# Reading a nanobody interface on RelE/StbE: which changes help?

## The surface the binder covers

The target is mRNA interferase RelE/StbE from Halanaerobiales, and the sequence shown may be one domain of it. The binder is a nanobody that lies across a mixed surface: part of a helix with an acidic residue, neighboring loops, the edge of a strand, and a greasy patch on a second helix. Every structure and outcome below comes from computation; none has been tested at the bench.

Target sequence: MKLKFHPEVKNDIDNLDGSVKPRLKSTLNKIKRSPELGKPLGNKSGIDLSGCLKIYFYRKKYRVVYQIMNEEEVMVWSVGKREDQVVYISAYKRILEKGR

Starting binder sequence: EVQLVESGGGLVQPGGSLRLSCAASGFRVLYRRMAWFRQAPGKEREFVAESRLKYSPTYGASVVGRFTMSRDDSKNTVYLQMNSLRAEDTAVYYCAAGNNPPFNKDYPYWGQGTLVTVSS

A model of the two together, with the target as the first chain:
Amino acid sequence: MKLKFHPEVKNDIDNLDGSVKPRLKSTLNKIKRSPELGKPLGNKSGIDLSGCLKIYFYRKKYRVVYQIMNEEEVMVWSVGKREDQVVYISAYKRILEKGR
Amino acid sequence: EVQLVESGGGLVQPGGSLRLSCAASGFRVLYRRMAWFRQAPGKEREFVAESRLKYSPTYGASVVGRFTMSRDDSKNTVYLQMNSLRAEDTAVYYCAAGNNPPFNKDYPYWGQGTLVTVSS
Repeated sequence: MKLKFHPEVKNDIDNLDGSVKPRLKSTLNKIKRSPELGKPLGNKSGIDLSGCLKIYFYRKKYRVVYQIMNEEEVMVWSVGKREDQVVYISAYKRILEKGR
Repeated sequence: EVQLVESGGGLVQPGGSLRLSCAASGFRVLYRRMAWFRQAPGKEREFVAESRLKYSPTYGASVVGRFTMSRDDSKNTVYLQMNSLRAEDTAVYYCAAGNNPPFNKDYPYWGQGTLVTVSS
């Protein structure tokens, strides 16, 4: 599988502490190898992420929101801390922007 | 080359059951949104069922409770179990494949269809 990243994911990664980045790299490799292992997302409070998956990492404090586009390609939409909704809101806005 | 091949259609009595299969090649059903549609003569194509990875299937109102969609990812095949068949279920049934949402509702790949006739 090839990973593609929304351009703003660079900022998501840059906002992570240095200790988190190696764990993110490991998690991205897991997604690349077995993307179907993520947990499905849905529609919550008007934020509809149906068709996207998430994987937690670093003691479940962080998560990656991604989408299997087809058998060749996975799109990473956002990365962020579990404790806030920013990761889901960012993914949703980025998906809407690309769908226009 | 992407191909979808439906099979299992035929003549069945009202109240009977039939199982349709859709064998896919050129892509993996595991990573695709898969669907069944049907079209009776002179009518618009009607949504029947949809399956996506890790989600429960969804169904059209006219078939919910009677039809069950499933997948066998190891055989690259999707199925439609049709129970309690009625004359109004007579149609050509099509298998379709698309990318996963959230945006793309389109099904760019279609099979040739298999005829189901429900008649006494």

Numbering is sequential along each chain, so position numbers may differ from standard antibody schemes.

In the starting design, the binder's CDR1 faces target residues M1, P35, E36, I68 and E71. Its Y31 packs there and hydrogen-bonds to E36, while its R32 forms a salt bridge with E71. CDR2 covers E36, P40 and the loop around G51, using L53, K54 and Y55. CDR3 reaches Q67 through N100 and P102, then I95 and L96 through P102 and F103.

## CDR1 at E36 and E71, and the outer loops

What happens when two neighbors in CDR1 change together, Y to R at position 31 and R to H at position 32?

Result: Computed binding goes down, and the starting design stays the best design so far. The binder's Y31 had packed on M1, P35, I68 and E71 and bonded to E36, while R32 had paired with E71. The model places neither replacement reliably. Histidine is usually neutral, so losing a firm positive charge opposite E71 is a plausible cost, though the two substitutions are not separated.

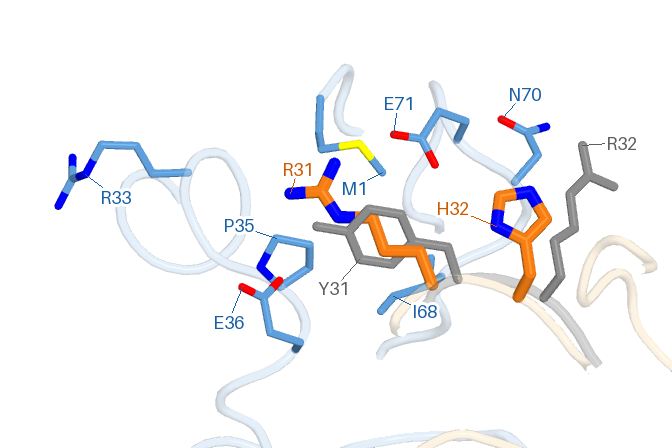
Y to R at position 31 and R to H at position 32, near target residues E36, I68 and E71, with the old side chains gray, the new ones orange and the target blue. In every panel, a dashed line is a polar contact in that particular model; only those that persist from model to model count as bonds in the text.

The next candidate combines L to M at position 53 in CDR2 with F to I at position 103 in CDR3. Does swapping one greasy side chain for another leave the prediction unchanged?

Result: No, it is a predicted loss, and the starting design is kept. L53 had packed on the target's E36, and F103 on I95 and L96. Neither new side chain has a dependable modelled position. Isoleucine lacks phenylalanine's flat aromatic ring, which may matter, but the contacts cannot say which substitution does the harm.

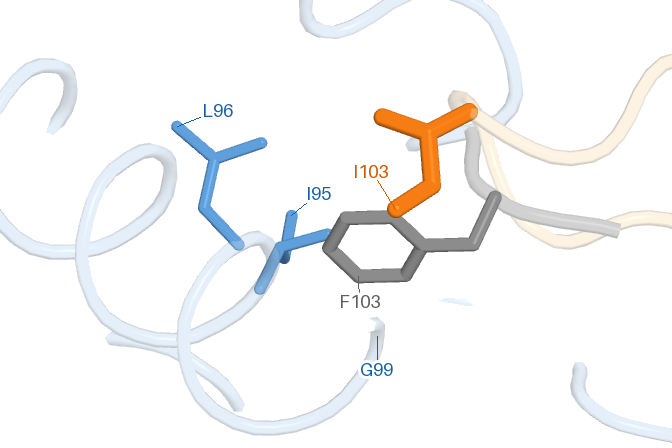
F to I at position 103, near target residues I95, L96 and G99.

Two larger CDR2 side chains are now cut back: K to A at position 54 and Y to A at position 55. Up or down?

Result: Up, by a large predicted margin, and this candidate becomes the best design so far. K54 had hydrogen-bonded to the backbone of E36 and G38 and packed on P40; Y55 had packed on P40 and G51 and bonded to the backbone of L41, G51 and C52. In their place, A54 packs on P40, G51 and the target's L53, with a backbone-to-backbone hydrogen bond to G51, and A55 packs on S50. Elsewhere, the binder's L30 and Y31 now pack on E36, and Y31 gains N70 while losing P35. Smaller side chains may let the loop sit closer, an inference that would explain a gain despite the lost hydrogen bonds.

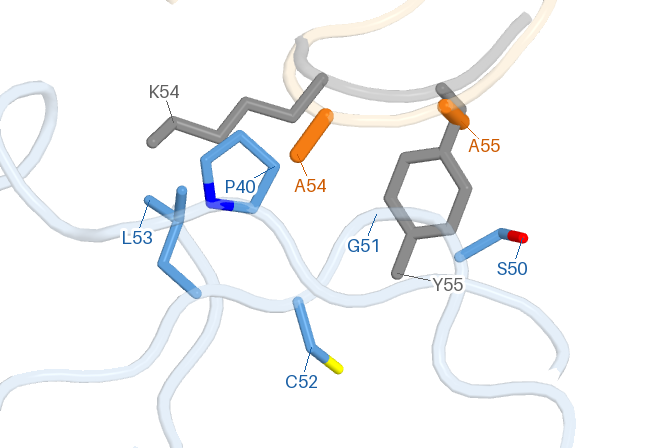
K to A at position 54 and Y to A at position 55, near target residues P40, S50 and G51, with the old binder laid onto the new pose.

## CDR1 and CDR3 around N70

With the two alanines in place, a candidate adds Y to V at position 31 and N to G at position 99 in CDR3. Can smaller residues serve here too?

Result: The predicted loss is large, and the best design so far is unchanged. Y31 had packed on M1, E36, I68, N70 and E71 and bonded to E36; N99 had bonded to N70. Neither replacement is placed with confidence. Valine has no ring and no hydroxyl, and glycine has no side chain, so neither can restore the side-chain hydrogen bond it replaces.

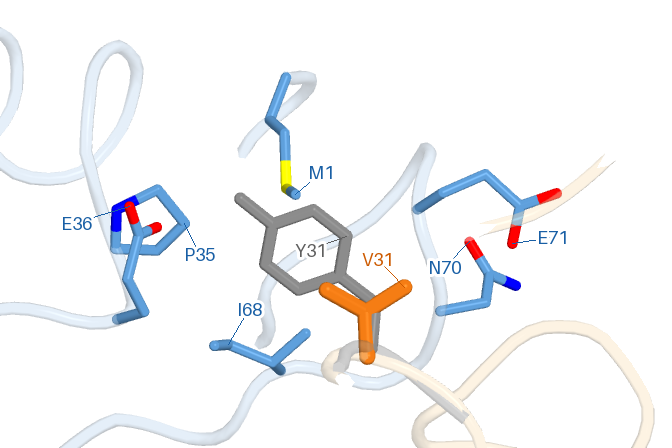
Y to V at position 31, near target residues E36, I68 and N70, with the variant laid onto the earlier design's pose.

Suppose the ring at position 31 is kept, with Y to F, while P becomes K at position 102 in CDR3. Is the ring enough?

Result: Computed binding drops far below the best design so far, which is retained. Phenylalanine lacks the hydroxyl that tyrosine needs for its side-chain bond to E36. P102 had packed on W77, I95 and K98, and a lysine there brings positive charge near the target's own K98. Either could contribute, but the poses are unreliable and the pair is not separated.

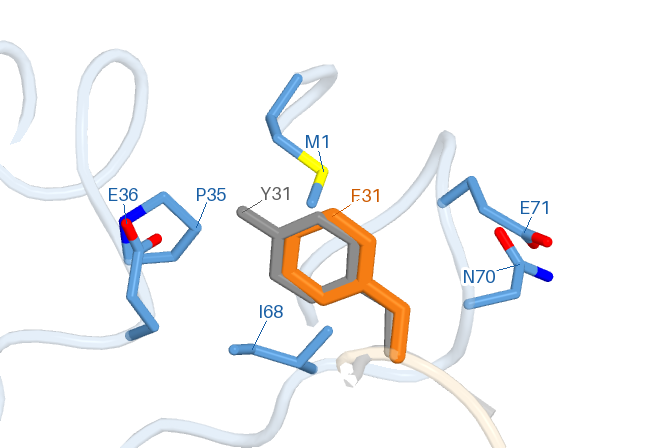
Y to F at position 31, near target residues M1, E36 and I68.

Next come N to S at position 99 and P to E at position 101, both in CDR3. How does the prediction move?

Result: It improves plainly, and both substitutions are carried forward. The contacts do not make this obvious. N99 gives up its bond to N70, and P101 its backbone hydrogen bond to Q67; S99 only brushes M69, and E101 lightly meets M69 and K98. P102 gains packing on M69, while R32 loses N70. A negative glutamate near the positive K98 may help, but that is only an inference.

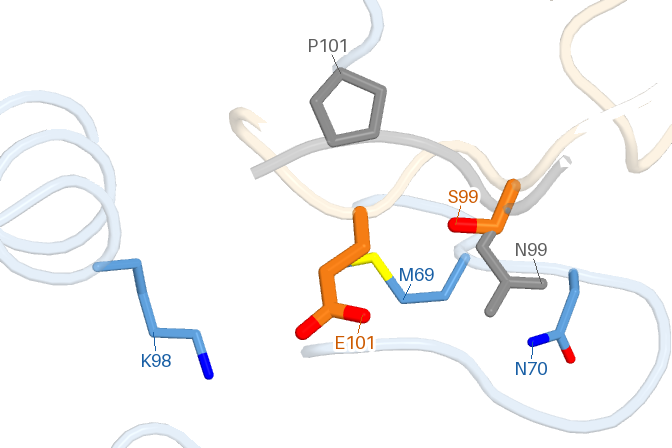
N to S at position 99 and P to E at position 101, near target residues M69, N70 and K98.

## CDR2 at P40 and CDR3 at the second helix

One candidate returns a lysine to CDR2, A to K at position 54, and removes a ring from CDR3, F to G at position 103. What is the net effect?

Result: A large predicted loss; the best design so far stands. K54 regains hydrogen bonds to the backbone of E36 and G38 and packs on P40 and the target's L53, but the backbone bond with G51 goes, as does A55's packing on S50. F103 had packed on L96, K98 and G99, whereas G103 only grazes G99. Lysine's bulk may disturb the close fit at G51, though the lost ring is a second suspect.

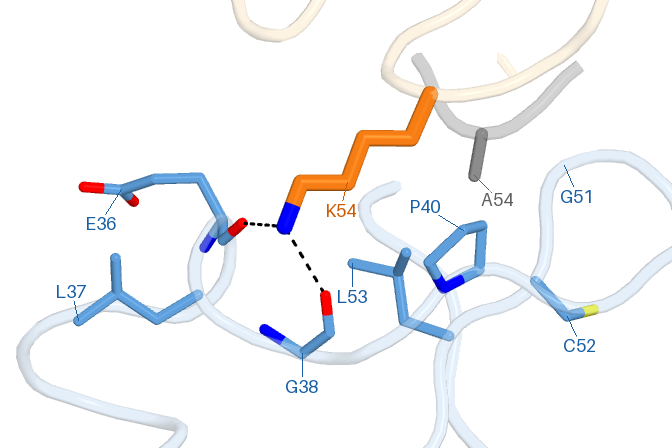
A to K at position 54, near target residues E36, P40 and G51.

Now Y becomes D at position 31 and S becomes G at position 99. Would an acidic residue suit this part of CDR1?

Result: Computed binding falls a long way, and the candidate is set aside. Y31 had packed among M1, E36, I68, N70 and E71 and bonded to E36; S99 had only a light touch on M69. Aspartate puts negative charge beside two target glutamates, so repulsion is a reasonable inference. The model gives no trustworthy placement for either new residue.

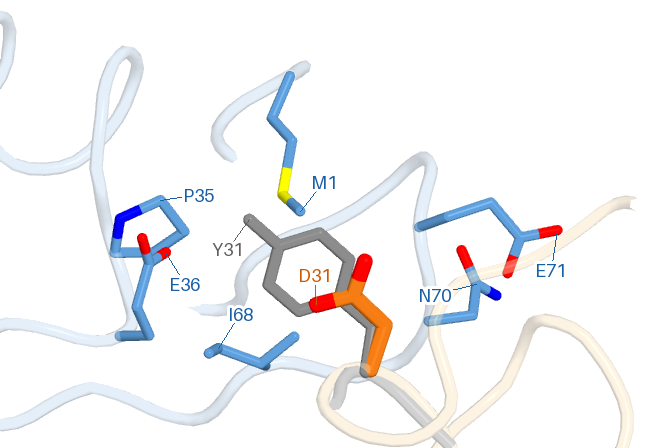
Y to D at position 31, near target residues E36, N70 and E71, with the variant laid onto the earlier design's pose.

Another candidate pairs L to P at position 53 with F to S at position 103. Does contact lost in one loop find compensation in another?

Result: Not enough, since the prediction is worse and the best design so far remains. P53 packs on I68 instead of E36, A54 loses P40, and S103 keeps only faint contact with K98 and G99. In return, S99 hydrogen-bonds to the backbone of M69 and E101 packs on M69. Serine is smaller and more polar than phenylalanine, which may weaken the greasy contact, but the contributions remain mixed.

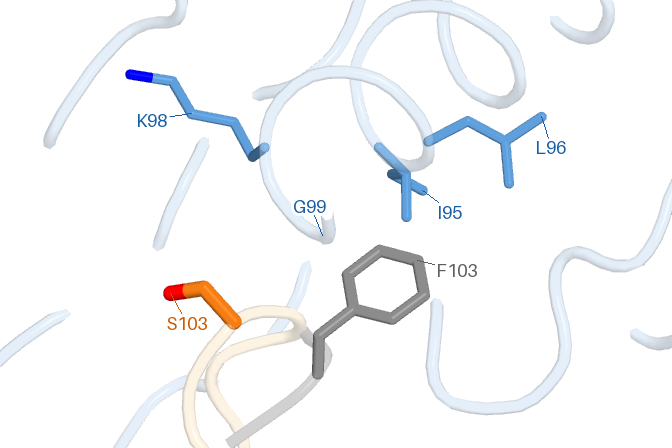
F to S at position 103, near target residues L96, K98 and G99.

What if L becomes S at position 53 while E becomes Q at position 101?

Result: This is a large predicted loss, and neither substitution is kept. L53 had packed on E36, and E101 had lightly touched M69 and K98. Serine offers less greasy surface than leucine, and glutamine lacks glutamate's charge near K98. Both are possible causes, but neither new side chain is confidently positioned.

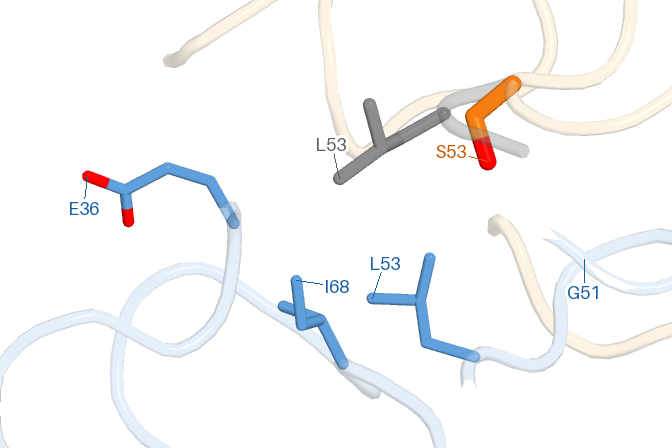
L to S at position 53, near target residues E36 and I68.

Position 103 changes again, F to G, this time with M to I at position 34 in CDR1. Where does the prediction go?

Result: Computed binding goes up plainly, and this candidate becomes the best design so far. Position 34 has no steady target contact before or after. F103's packing on L96, K98 and G99 shrinks to a slight touch on G99, while S99 gains a hydrogen bond to the backbone of M69 and E101 packs on M69. Those two gains also accompanied the losing pair at positions 53 and 103, so they do not fully explain the improvement. Losing the bulky ring may free CDR3 to settle, but the role of M to I is unresolved.

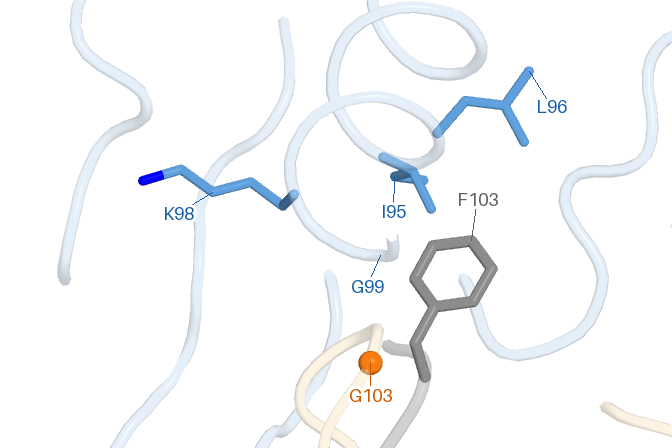
F to G at position 103, near target residues L96, K98 and G99.

## The CDR2 loop and its partners

A candidate restores the starting pair in CDR2, A to K at position 54 and A to Y at position 55. Do the original side chains fit the changed background?

Result: They bring a large predicted loss, so the alanines stay. A54 had packed on P40, G51 and the target's L53 and shared a backbone hydrogen bond with G51; A55 had packed on S50. No reliable pose shows what replaces these contacts. The result mirrors the earlier gain from removing the same pair, consistent with a preference for small side chains here.

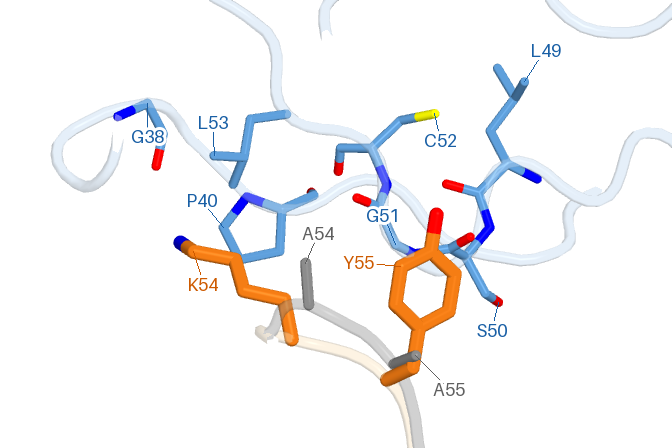
A to K at position 54 and A to Y at position 55, near target residues P40, S50 and G51, with the variant laid onto the earlier design's pose.

Can greasy, flexible residues take over in CDR1 and CDR3? This candidate has Y to M at position 31 and P to L at position 102.

Result: Computed binding is far lower, and the best design so far holds. Y31 had packed on M1, I68, N70 and E71 and bonded to E36. P102 had covered M69, W77, I95 and K98. Methionine is greasy but has neither ring nor hydroxyl, a likely weakness at position 31. Leucine's share is unclear, as neither residue has a dependable pose.

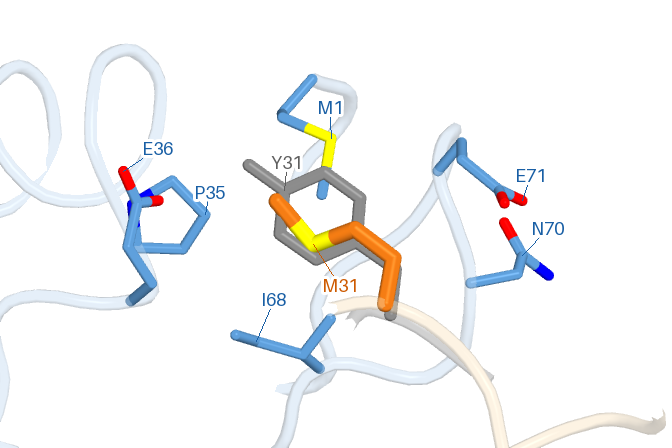
Y to M at position 31, near target residues M1, E36 and I68.

Lysine appears once more at position 54, A to K, now beside S to D at position 99. Does the new partner alter the picture?

Result: The prediction is again much worse, and the candidate goes no further. K54 bonds to the backbone of E36 and G38 and packs on P40 and the target's L53, but contact with G51 disappears and A55 leaves S50. D99 swaps a hydrogen bond to the M69 backbone for light touches on M69 and N70. Lysine's size remains a plausible problem, with aspartate's charge a possible second one.

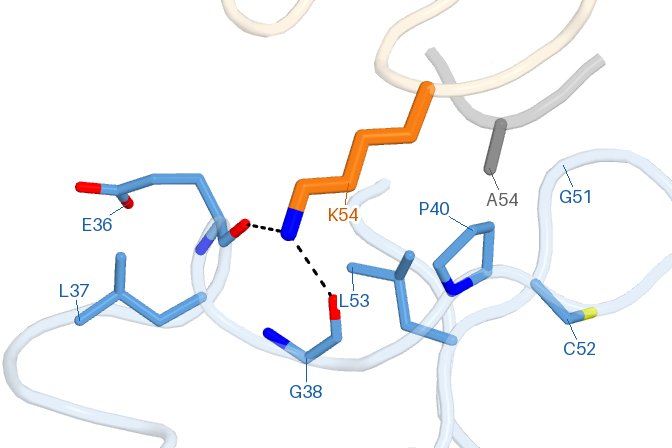
A to K at position 54, near target residues E36, G38 and P40.

## The M69 strand and the E71 edge

F to H at position 27 in CDR1 now joins S to V at position 99. Which way does this pair push the prediction?

Result: Strongly downward, leaving the best design so far in place. F27 had only a faint touch on E71, while S99 had hydrogen-bonded to the backbone of M69. Valine's side chain cannot make that bond, which may account for part of the loss. The contacts say little about histidine, and neither new residue is reliably placed.

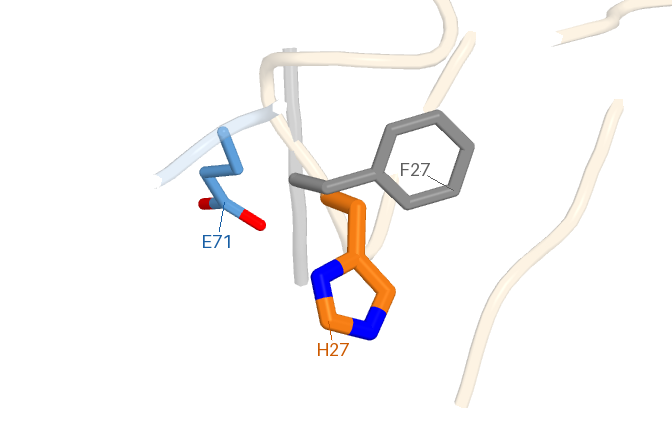
F to H at position 27, near target residue E71.

Consider R to Q at position 32 with L to V at position 53. Can milder replacements hold the same ground?

Result: Computed binding is worse, so R32 and L53 are retained. The salt bridge with E71 becomes a light touch on N70 and E71, and V53 packs on I68 rather than E36. R28 adds a backbone hydrogen bond to E71 and Y31 gains P35, but Y31 loses N70, A54 loses P40, and S99 loses its bond to M69. Neutral glutamine cannot form arginine's salt bridge, a likely part of the cost.

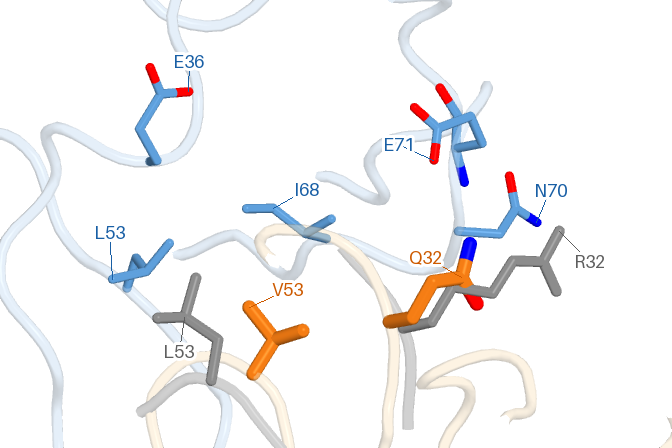
R to Q at position 32 and L to V at position 53, near target residues E36, I68 and E71.

Aspartate returns at position 31, Y to D, together with N to V at position 100 in CDR3. What follows?

Result: A large predicted loss, with nothing carried forward. N100 had used its backbone to bond to Q67 and M69, and its side chain to bond to the backbone of I68, besides packing on M69. Valine's side chain cannot make the I68 bond, and aspartate again brings negative charge toward E36 and E71. Both are plausible causes; the model gives no firm pose to weigh them.

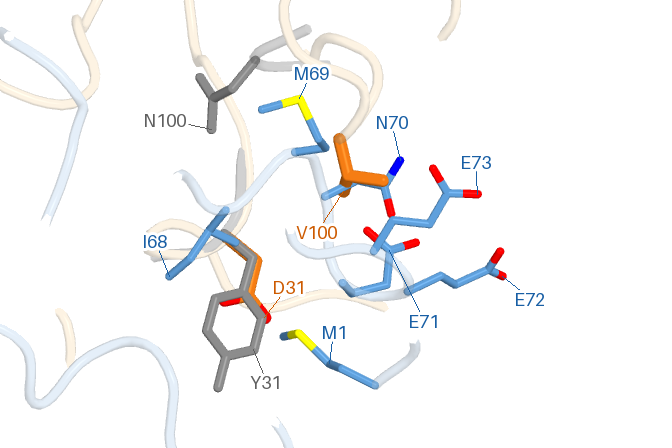
Y to D at position 31 and N to V at position 100, near target residues I68, M69 and E71, with the variant laid onto the earlier design's pose.

How does the interface respond to R to G at position 32 and E to F at position 101?

Result: The prediction falls sharply, and the best design so far is unchanged. G32 has no steady target contact, so the salt bridge with E71 is gone. F101 still packs on M69, as E101 did. R28 gains a backbone hydrogen bond to E71 and Y31 gains P35, but Y31 loses N70, S99 loses the M69 backbone, and N100 loses its bond to Q67. The missing positive charge is a likely contributor.

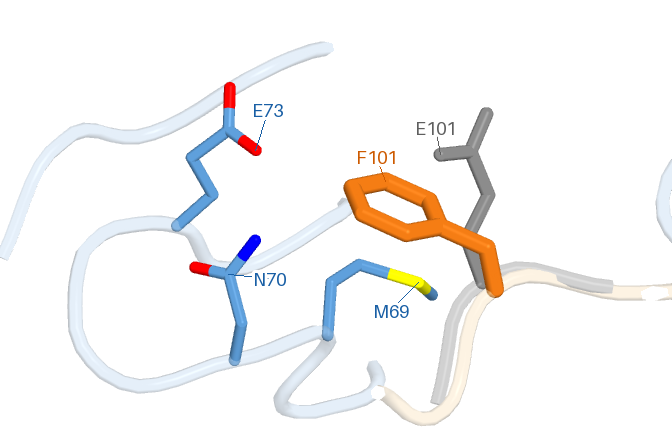
E to F at position 101, near target residues M69, N70 and E73.

A further candidate has R to S at position 52 in CDR2 and S to M at position 99. Does a longer, greasy side chain suit the M69 strand?

Result: Not in this pairing: computed binding drops by a large margin, and both substitutions are rejected. R52 had only lightly touched S50, G51 and Q67, while S99 had bonded to the M69 backbone. Methionine cannot replace serine's side-chain hydrogen bond, a plausible reason for some of the loss. The effect of R to S stays open, since neither residue is confidently placed.

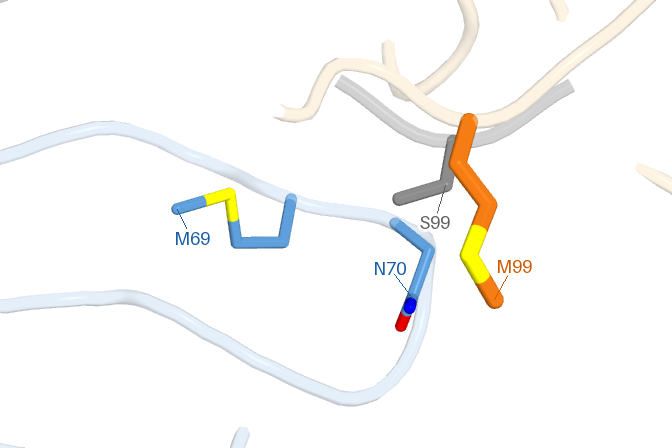
S to M at position 99, near target residues M69 and N70.

The best design overall carries M34I, K54A, Y55A, N99S, P101E and F103G, and is predicted to bind far better than the starting design.

Final binder sequence: EVQLVESGGGLVQPGGSLRLSCAASGFRVLYRRIAWFRQAPGKEREFVAESRLAASPTYGASVVGRFTMSRDDSKNTVYLQMNSLRAEDTAVYYCAAGSNEPGNKDYPYWGQGTLVTVSS

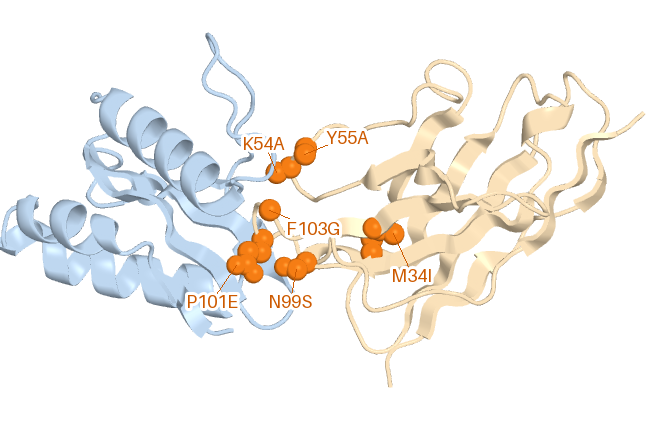
The whole final complex, with the target pale blue, the binder pale orange and the side chains that differ from the start shown as orange spheres.

## What this target wants from a binder

The predictions favor a CDR1 with tyrosine at position 31, where a ring and a hydroxyl meet M1, E36, I68, N70 and E71. Arginine, valine, phenylalanine, aspartate and methionine all lose there, though always with a partner substitution. At position 32 they favor a positive charge to pair with E71; histidine, glutamine and glycine all fall short.

In CDR2, leucine at position 53 packs on E36 and outlasts methionine, proline, serine and valine, again only in paired tests. Positions 54 and 55 favor small alanines against P40, S50 and G51. Lysine at 54 is best avoided: it accompanies a large predicted loss with each of three partners, even when it regains hydrogen bonds.

In CDR3, the predictions favor a small, polar serine at position 99 and asparagine at position 100, which together engage the strand from Q67 to M69. Glutamate at 101 and proline at 102 belong to the best design, but their separate value is less certain. Position 103 does not need a large ring in the final background, as glycine is accepted there alongside isoleucine at 34. More contacts do not guarantee a better prediction; here, fit and matching charge appear to matter more.